Designing a nanobody against PqqD

The target is coenzyme PQQ synthesis protein D (PqqD) from Synechococcales.

Target sequence: MSFQRLMTSSTKRFKQHHHAVCTELDGEVALFQSKTCDYLVLNETGSAIWKVLKAQPTLPEICKHLQDEYEVAPDECKLSVEAWLEAALEKNVIVVVDD

Starting nanobody, numbered sequentially along the chain: QVQLVESGGGLVQPGGSLRLSCAASGSLDRILEIGWYRQAPGEQRESVASMVTIDMLYYADSVKGRFTISRDNAKNTVALQMNSLKPEDTAVYYCHAEQLVGEEVVDYWGQGTQVTVSS

In silico complex, binder last:
């Protein structure tokens, strides 16, 4: 079974899906995708990624934001953000911005 | 190859708690997702909770607020803390992982551990 991922380009921009309903408590975001009924809980780092998506950033821009706000190694940051974006796309809580 | 071994199942009264553990071994690079499924007699196997990434957790609506998935400090071990257990949680619980091998996703399953919530 073939598996396809978004990792063919680092210039793509991402934004929050308009059907992903967000609730925040104590800095942690919970998401409910109203069409699929998936329920997701984001830890502090995952919530930070979610929030920066309002600026429709690229992957490098997300990583820069996280490195500016948190003590994360650059290579670990890139891998974590890539995995997060792929998971968020699969769960239909974010979308790629069309150019 | 990935091997998954569950532990921690058992019999508990309603309102009680159990902690399941899943130890993963073998070739563990490129694990995409790891988590828990359950299957009650006569029902389809359903996803309960998973680490979609270390920063993003999924929970089935029926367990949200009661179950917590986490990674143990020993690494390669994923736990499911189950609180406020109900008879409806009675099922065989399976650890499940997805690994990217080449361009294909390969699924791995543990043998399952029985959880019974009953007076």
């Amino acid at each position: 079974m073939s598996f396809q991922r978004l990792m063919t380009s680092s210039t793509k921009r991402f934004k929050q899906h308009h059907h992903a309903v967000c609730t925040e408590l104590d800095g942690e975001v919970a998401l409910f995708q109203s069409k699929t009924c998936d329920y997701l809980v984001l830890n502090e780092t995952g919530s930070a990624i979610w929030k920066v998506l309002k600026a429709q950033p690229t992957l490098p821009e997300i990583c820069k934001h996280l490195q500016d706000e948190y003590e994360v190694a650059p290579d670990e940051c890139k891998l974590s953000v890539e995995a997060w974006l792929e998971a968020a796309l699969e769960k239909n809580v974010i979308v790629v911005v069309d150019d | 190859q990935v091997q998954l071994v569950e532990s921690g199942g058992g019999l508990v009264q309603p309102g009680g708690s159990l902690r399941l553990s899943c130890a993963a071994s073998g070739s563990l690079d490129r694990i995409l997702e790891i988590g828990w499924y359950r299957q009650a007699p006569g029902e389809q196997r359903e996803s309960v909770a998973s680490m979609v990434t270390i920063d993003m957790l999924y929970y089935a609506d029926s367990v949200k607020g009661r179950f917590t998935i986490s990674r143990d400090n020993a690494k390669n071990t994923v736990a499911l803390q189950m609180n406020s257990l109900k008879p409806e949680d009675t099922a065989v619980y399976y650890c499940h992982a997805e690994q990217l091998v080449g361009e294909e996703v390969v699924d791995y399953w543990g043998q399952g551990t029985q959880v019974t919530v009953s007076s």

All structures here are computed, so every effect on binding is a prediction rather than a measurement.

The first candidate changes Val52 to Ile and Leu57 to Val in the nanobody's CDR2, and it comes out behind the starting design in the prediction. Originally, Val52 rests against the target's Ala87, and Leu57 forms a backbone hydrogen bond with the target's Val41. The variant has no reliable modelled pose, so neither substitution can be singled out.

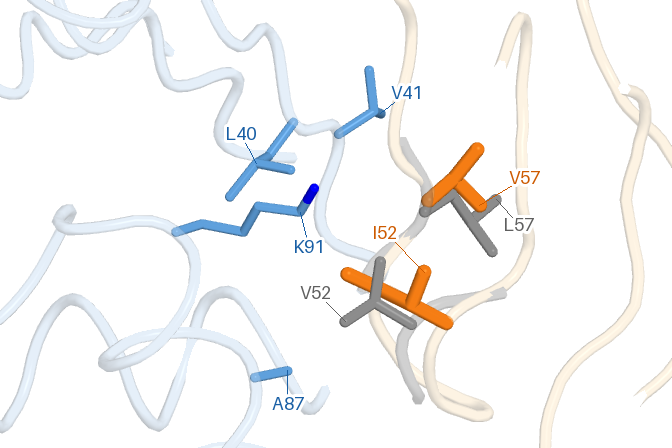
Val52 to Ile and Leu57 to Val near the target's Val41 and Ala87, with old side chains in gray, new ones in orange and target residues in blue. Dashes in these pictures mark polar contacts in a single prediction; a bond that most other predictions lack is treated as absent in the text.

Changing Leu32 to Ile in CDR1 and Asp55 to Ile in CDR2 puts the next candidate far behind. Leu32 had touched the target's Phe3, while Asp55 had hydrogen-bonded to its Asn43. Isoleucine has no polar side chain to offer there, which may be part of why no convincing complex forms.

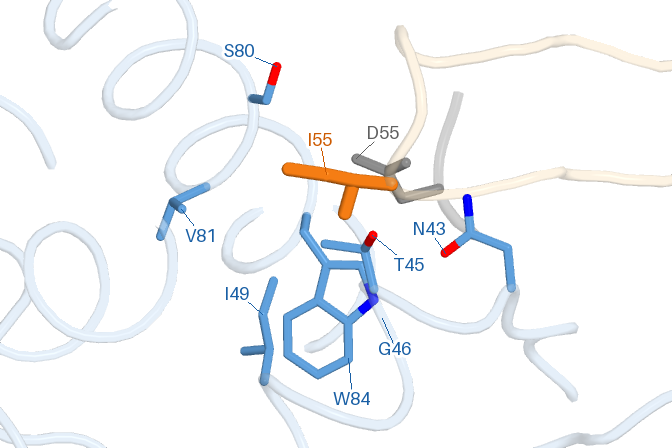
Asp55 to Ile beside the target's Asn43, Thr45 and Gly46.

Tyr58 to Trp, with Glu103 to Phe in CDR3, also lands far behind in the prediction. Tyr58 had lain against the target's Asp38 and Leu40, and Glu103 had no stable partner. The larger ring at 58 may fit poorly, but the pose is too uncertain to tell.

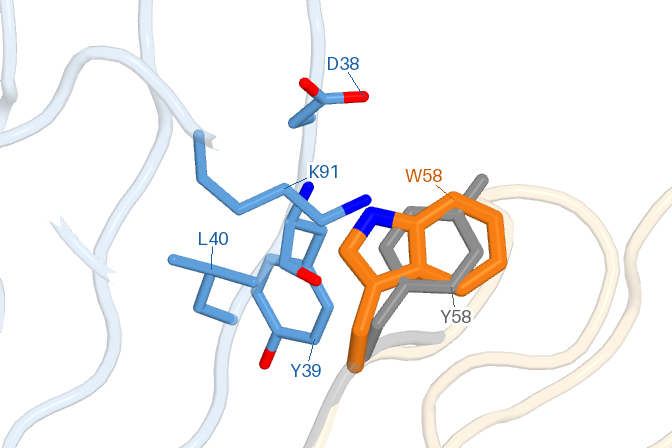
Tyr58 to Trp, overlaid on the earlier pose, near the target's Asp38 and Leu40.

A candidate combining Ile54 to Leu, Glu98 to Arg and Val105 to Thr comes out ahead and becomes the current lead. Ile54 only grazed the target's Asn43, but in a shifted pose Leu54 nestles among the target's Thr45, Ser80, Val81 and Trp84. Position 98, previously without a steady partner, gains a salt bridge to the target's Glu90, while Thr105 largely lets go of the target's Phe3. Better burial and charge pairing are both plausible causes.

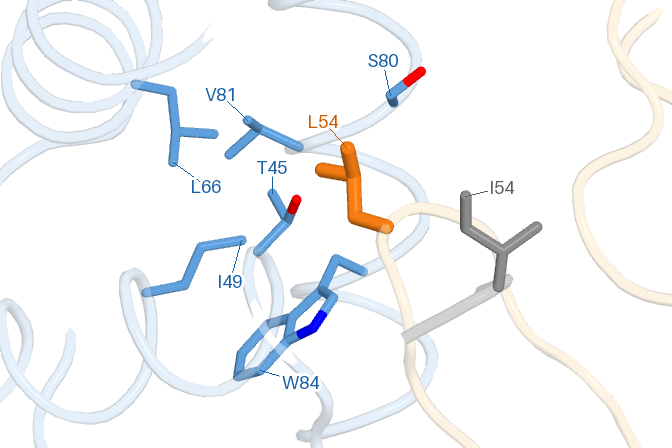
Ile54 to Leu, with the old binder overlaid on the new pose, among the target's Thr45, Ser80, Val81 and Trp84.

With Asp55 to Tyr and Tyr58 to Lys, the prediction falls far behind the current lead. Asp55 had leaned on the target's Asn43, and Tyr58 had hydrogen-bonded to its Asp38 and touched its Lys91. No dependable pose remains. A lysine might suit Asp38, but it could also be repelled by Lys91.

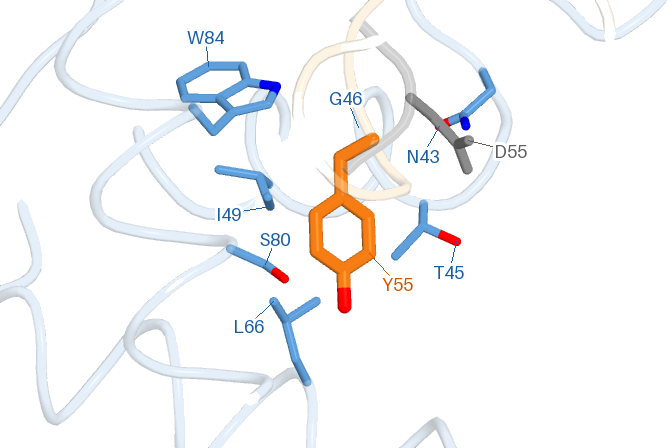
Asp55 to Tyr near the target's Asn43, Thr45 and Trp84.

The candidate carrying Leu32 to Gly, Val52 to Phe and Asp55 to Ser comes out far behind as well, with no settled pose. Glycine removes the side chain that met the target's Phe3 and Ala83, and serine alters the contact with its Asn43. Phenylalanine may also be too bulky against the target's helix at Ala87.

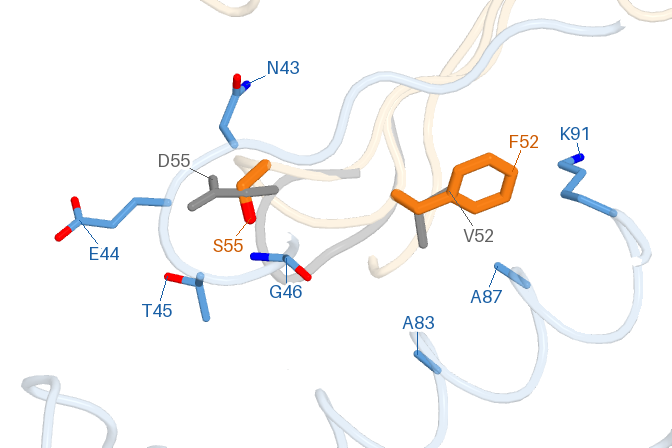
Asp55 to Ser and Val52 to Phe, overlaid on the earlier pose, near the target's Asn43 and Ala87.

Val52 to Ile, Asp55 to Gly and Glu103 to Asp together come out level with the current lead, which stays in place. Ile52 keeps the contact with the target's Ala87, Gly55 makes a backbone hydrogen bond to its Asn43, and Asp103 only brushes its N-terminal end. In this setting, position 55 can apparently do without a side chain.

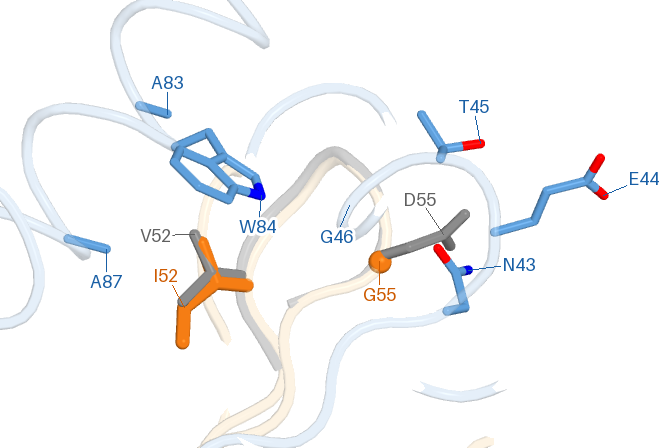
Asp55 to Gly and Val52 to Ile beside the target's Asn43 and Ala87.

Substituting Leu32 to Tyr and Arg98 to Tyr leaves the design behind in the prediction. Both tyrosines reach the target's Phe3, but its Ala83 contact and Glu90 salt bridge are gone. The pose shifts, and the nanobody's Leu54 slips away from the target's Thr45 and Ser80. The aromatic contacts seem a poor trade for these losses.

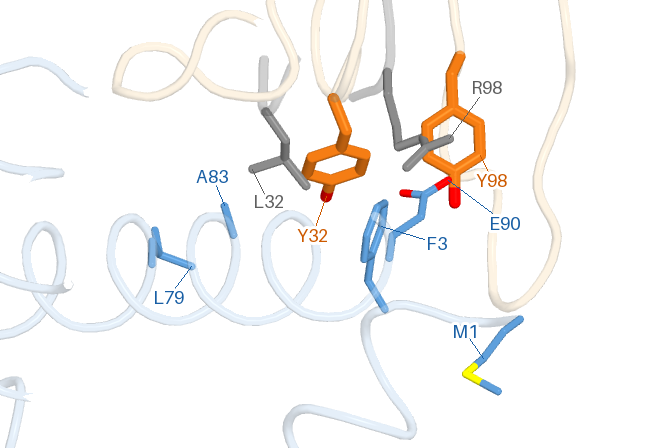
Leu32 to Tyr and Arg98 to Tyr near the target's Phe3, Ala83 and Glu90.

Next come Glu33 to Arg in CDR1 and Asp55 to Gly, which come out ahead and give the new current lead. Glu33 had sat unfavorably near the target's Glu90, and arginine turns that repulsion into a salt bridge, despite the target's nearby Lys91. Gly55 bonds to the target's Asn43 backbone, and the nanobody's Arg30 picks up the target's Glu76. Since Gly55 also appeared in a level candidate, the charge reversal is the likelier cause, though it is not tested alone.

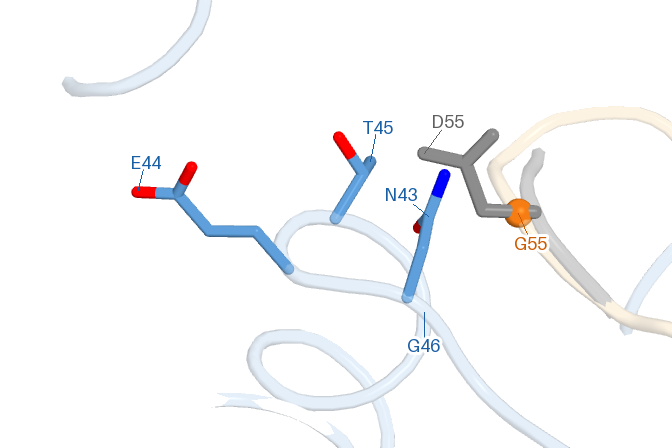
Asp55 to Gly next to the target's Asn43, Glu44, Thr45 and Gly46.

Leu54 to Ile, Gly55 to Asp and Arg98 to Glu restore three starting residues, and the candidate drops far behind, without a credible pose. In the current lead, Leu54 is enclosed by the target's Thr45, Ile49, Ser80, Val81 and Trp84, and Gly55 bonds to its Asn43. Arg98 pairs with the target's Glu86, which a glutamate would be expected to repel.

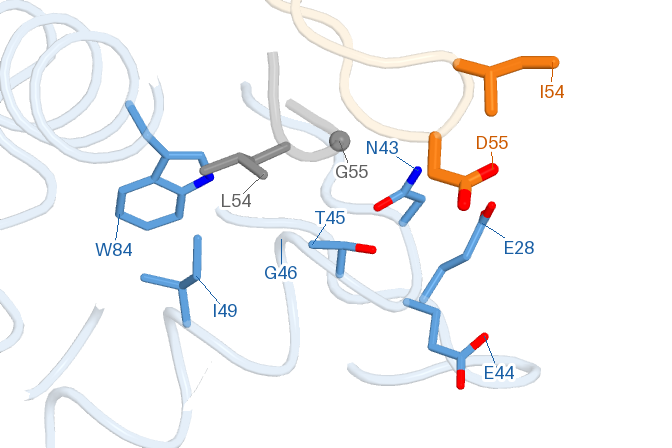
Leu54 to Ile and Gly55 to Asp, overlaid on the earlier pose, near the target's Asn43, Ile49 and Trp84.

Far behind, too, is the prediction for Gly55 to Arg, Leu57 to Phe and Tyr58 to His. The original residues run along the target's Asn43, Val41 and Asp38, with Tyr58 also hydrogen-bonding to its Lys91. The variant cannot be placed with confidence, so the cause is unresolved.

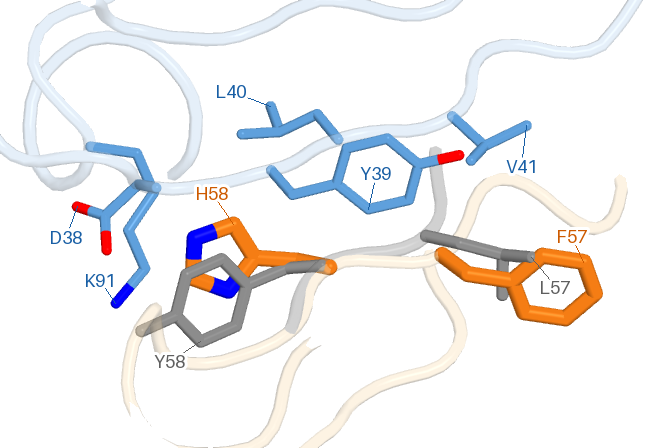
Tyr58 to His and Leu57 to Phe, overlaid on the earlier pose, by the target's Asp38, Val41 and Lys91.

A candidate with Leu54 to Trp, Gly55 to Leu and Leu57 to Phe comes out about even and is not carried forward. Trp54 gives up the pocket and hydrogen-bonds to the target's Asn43, while Leu55 takes over contacts with its Thr45, Ser80 and Trp84. Phe57 preserves the backbone bond to the target's Val41. One leucine seems to stand in for another, suggesting that covering this patch matters more than which position does it.

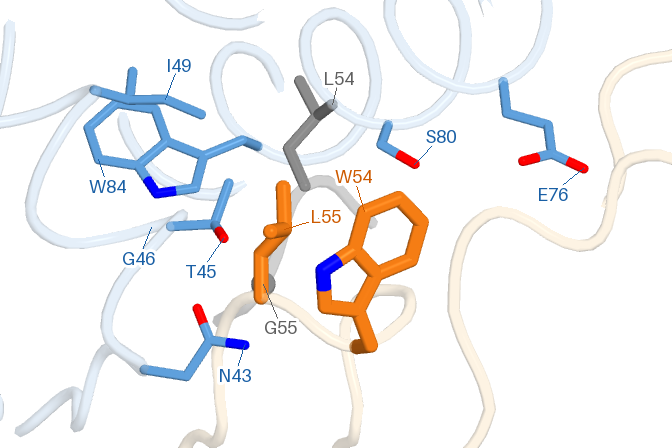
Leu54 to Trp and Gly55 to Leu, with the old binder overlaid on the new pose, near the target's Asn43, Thr45 and Trp84.

On its own, Leu54 to Thr comes out behind in the prediction. Threonine still touches the target's Ser80 and Trp84, but loses its Thr45, Ile49 and Val81, along with the hydrogen bonds to Gly46 and Trp84. A shorter, more polar side chain probably leaves this largely hydrophobic pocket underfilled.

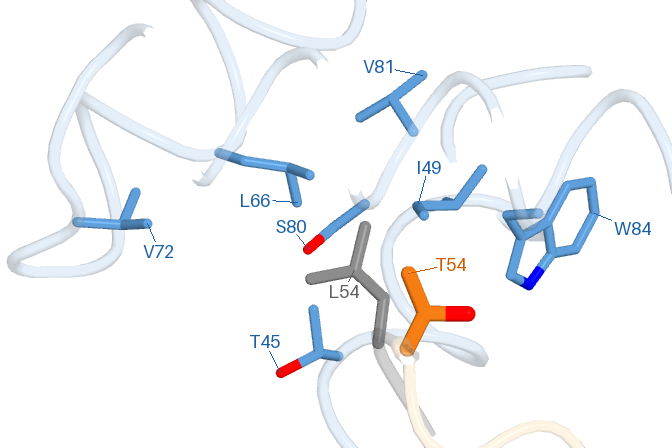
Leu54 to Thr among the target's Thr45, Ile49, Ser80, Val81 and Trp84.

Pairing Arg33 to Tyr with Val52 to Leu sends the candidate far behind, and its pose is unreliable. Tyrosine cannot replace the salt bridge to the target's Glu90, and leucine changes the shape presented to its Ala87. Either could be responsible.

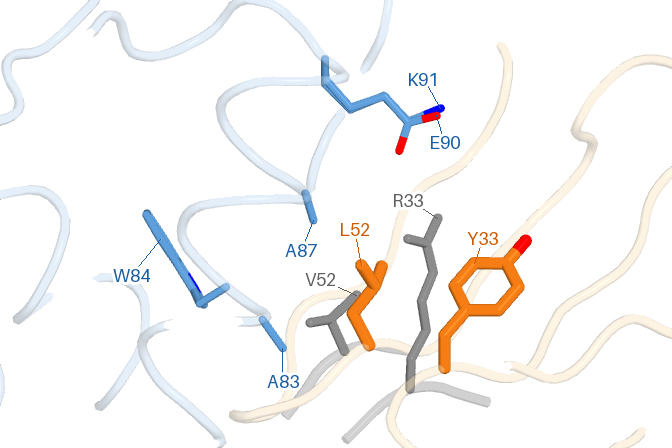
Val52 to Leu and Arg33 to Tyr near the target's Ala87, Glu90 and Lys91.

When Val52 to Leu is joined by Leu100 to Ile in CDR3, the prediction is again far behind, with no clear pose. Leu100 had rested on the target's Glu76 and Leu79. The recurrence of Leu52 hints that its longer reach fits badly at the target's Ala87, where isoleucine was once tolerated.

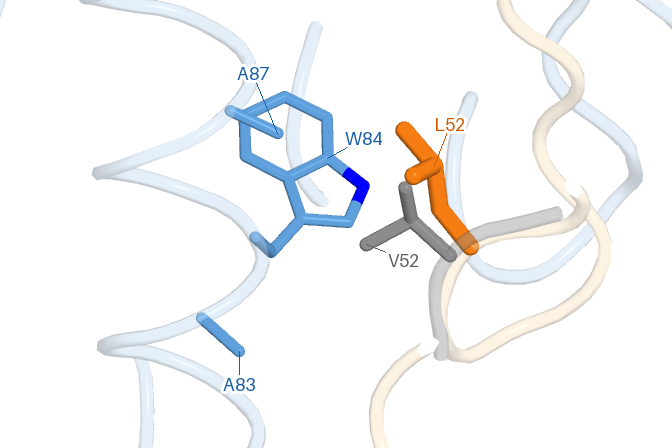
Val52 to Leu, overlaid on the earlier pose, facing the target's Ala83, Trp84 and Ala87.

The single substitution Leu32 to Thr comes out ahead, making this the current lead. Leucine had touched the target's Ser80 and Ala83, and threonine keeps only Ala83. Elsewhere, the nanobody's Arg98 gains a salt bridge to the target's Glu90, its Arg30 loses the one to Glu76, and its Tyr58 switches hydrogen bonds from Lys91 to Asp38. A smaller residue may let the loops settle better, but the contacts do not clearly explain the gain.

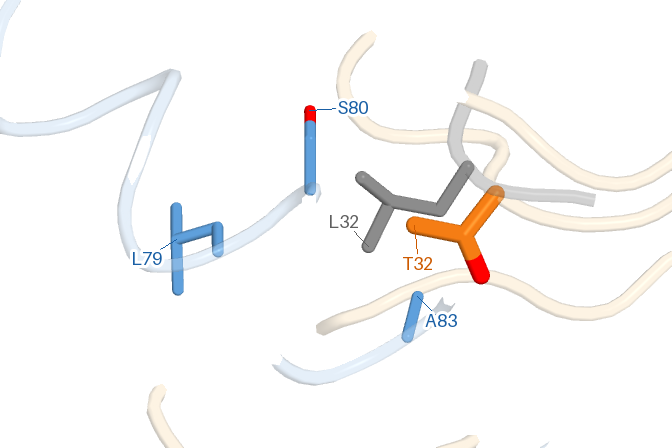
Leu32 to Thr beside the target's Leu79, Ser80 and Ala83.

Val52 to Leu with Met56 to Phe comes out far behind and yields no trustworthy pose. Met56 had fitted among the target's Leu40, Leu42, Trp84, Ala87 and Ala88, where a rigid ring may adapt less well than a flexible chain. Leu52 is already suspect, however, so phenylalanine cannot take the blame alone.

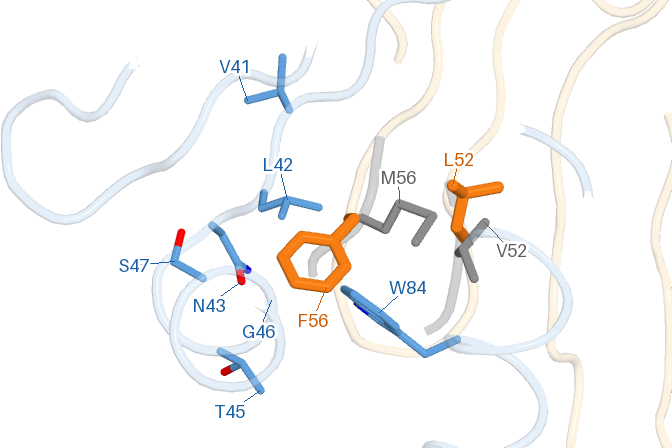
Met56 to Phe and Val52 to Leu, overlaid on the earlier pose, near the target's Leu42 and Trp84.

Arg33 to Ile and Tyr59 to Leu put the candidate far behind in the prediction. Ile33 has no lasting contact in place of the salt bridge to the target's Glu90. Leu59 keeps the backbone bond to the target's Tyr39 but no longer lies against it. Both losses may contribute.

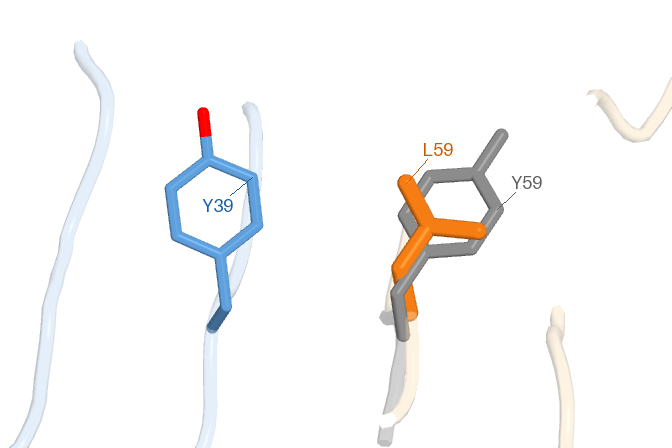
Tyr59 to Leu next to the target's Tyr39.

The best design overall carries Leu32 to Thr, Glu33 to Arg, Ile54 to Leu, Asp55 to Gly, Glu98 to Arg and Val105 to Thr. It comes out far ahead of the start in the prediction, with a confidently modelled interface.

Final sequence: QVQLVESGGGLVQPGGSLRLSCAASGSLDRITRIGWYRQAPGEQRESVASMVTLGMLYYADSVKGRFTISRDNAKNTVALQMNSLKPEDTAVYYCHARQLVGEETVDYWGQGTQVTVSS

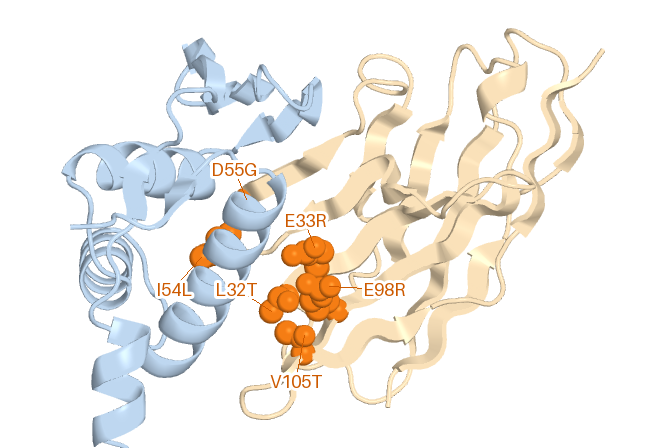
The final complex, with the target in pale blue, the nanobody in pale orange and side chains that differ from the start as orange spheres.

The predictions favor an interface built around CDR2. Nanobody positions 55, 57 and 59 bond through their backbones to the target's Asn43, Val41 and Tyr39, with glycine serving well at 55 and tyrosines retained at 58 and 59. A leucine, here at 54, fills the pocket around the target's Ile49, Val81 and Trp84, and Met56 covers the neighboring hydrophobic patch. Compact residues, Thr32 and Val52, suit the helix face at the target's Ala83 and Ala87, while arginines at 33 and 98 complement its Glu86 and Glu90.

The predictions argue against shrinking Leu54 to threonine, putting acidic or uncharged residues at 33 and 98, using leucine or phenylalanine at 52, and replacing Tyr58. Only the preferences for Leu54 over threonine and Thr32 over leucine rest on single substitutions, and the rest are inferred from combinations.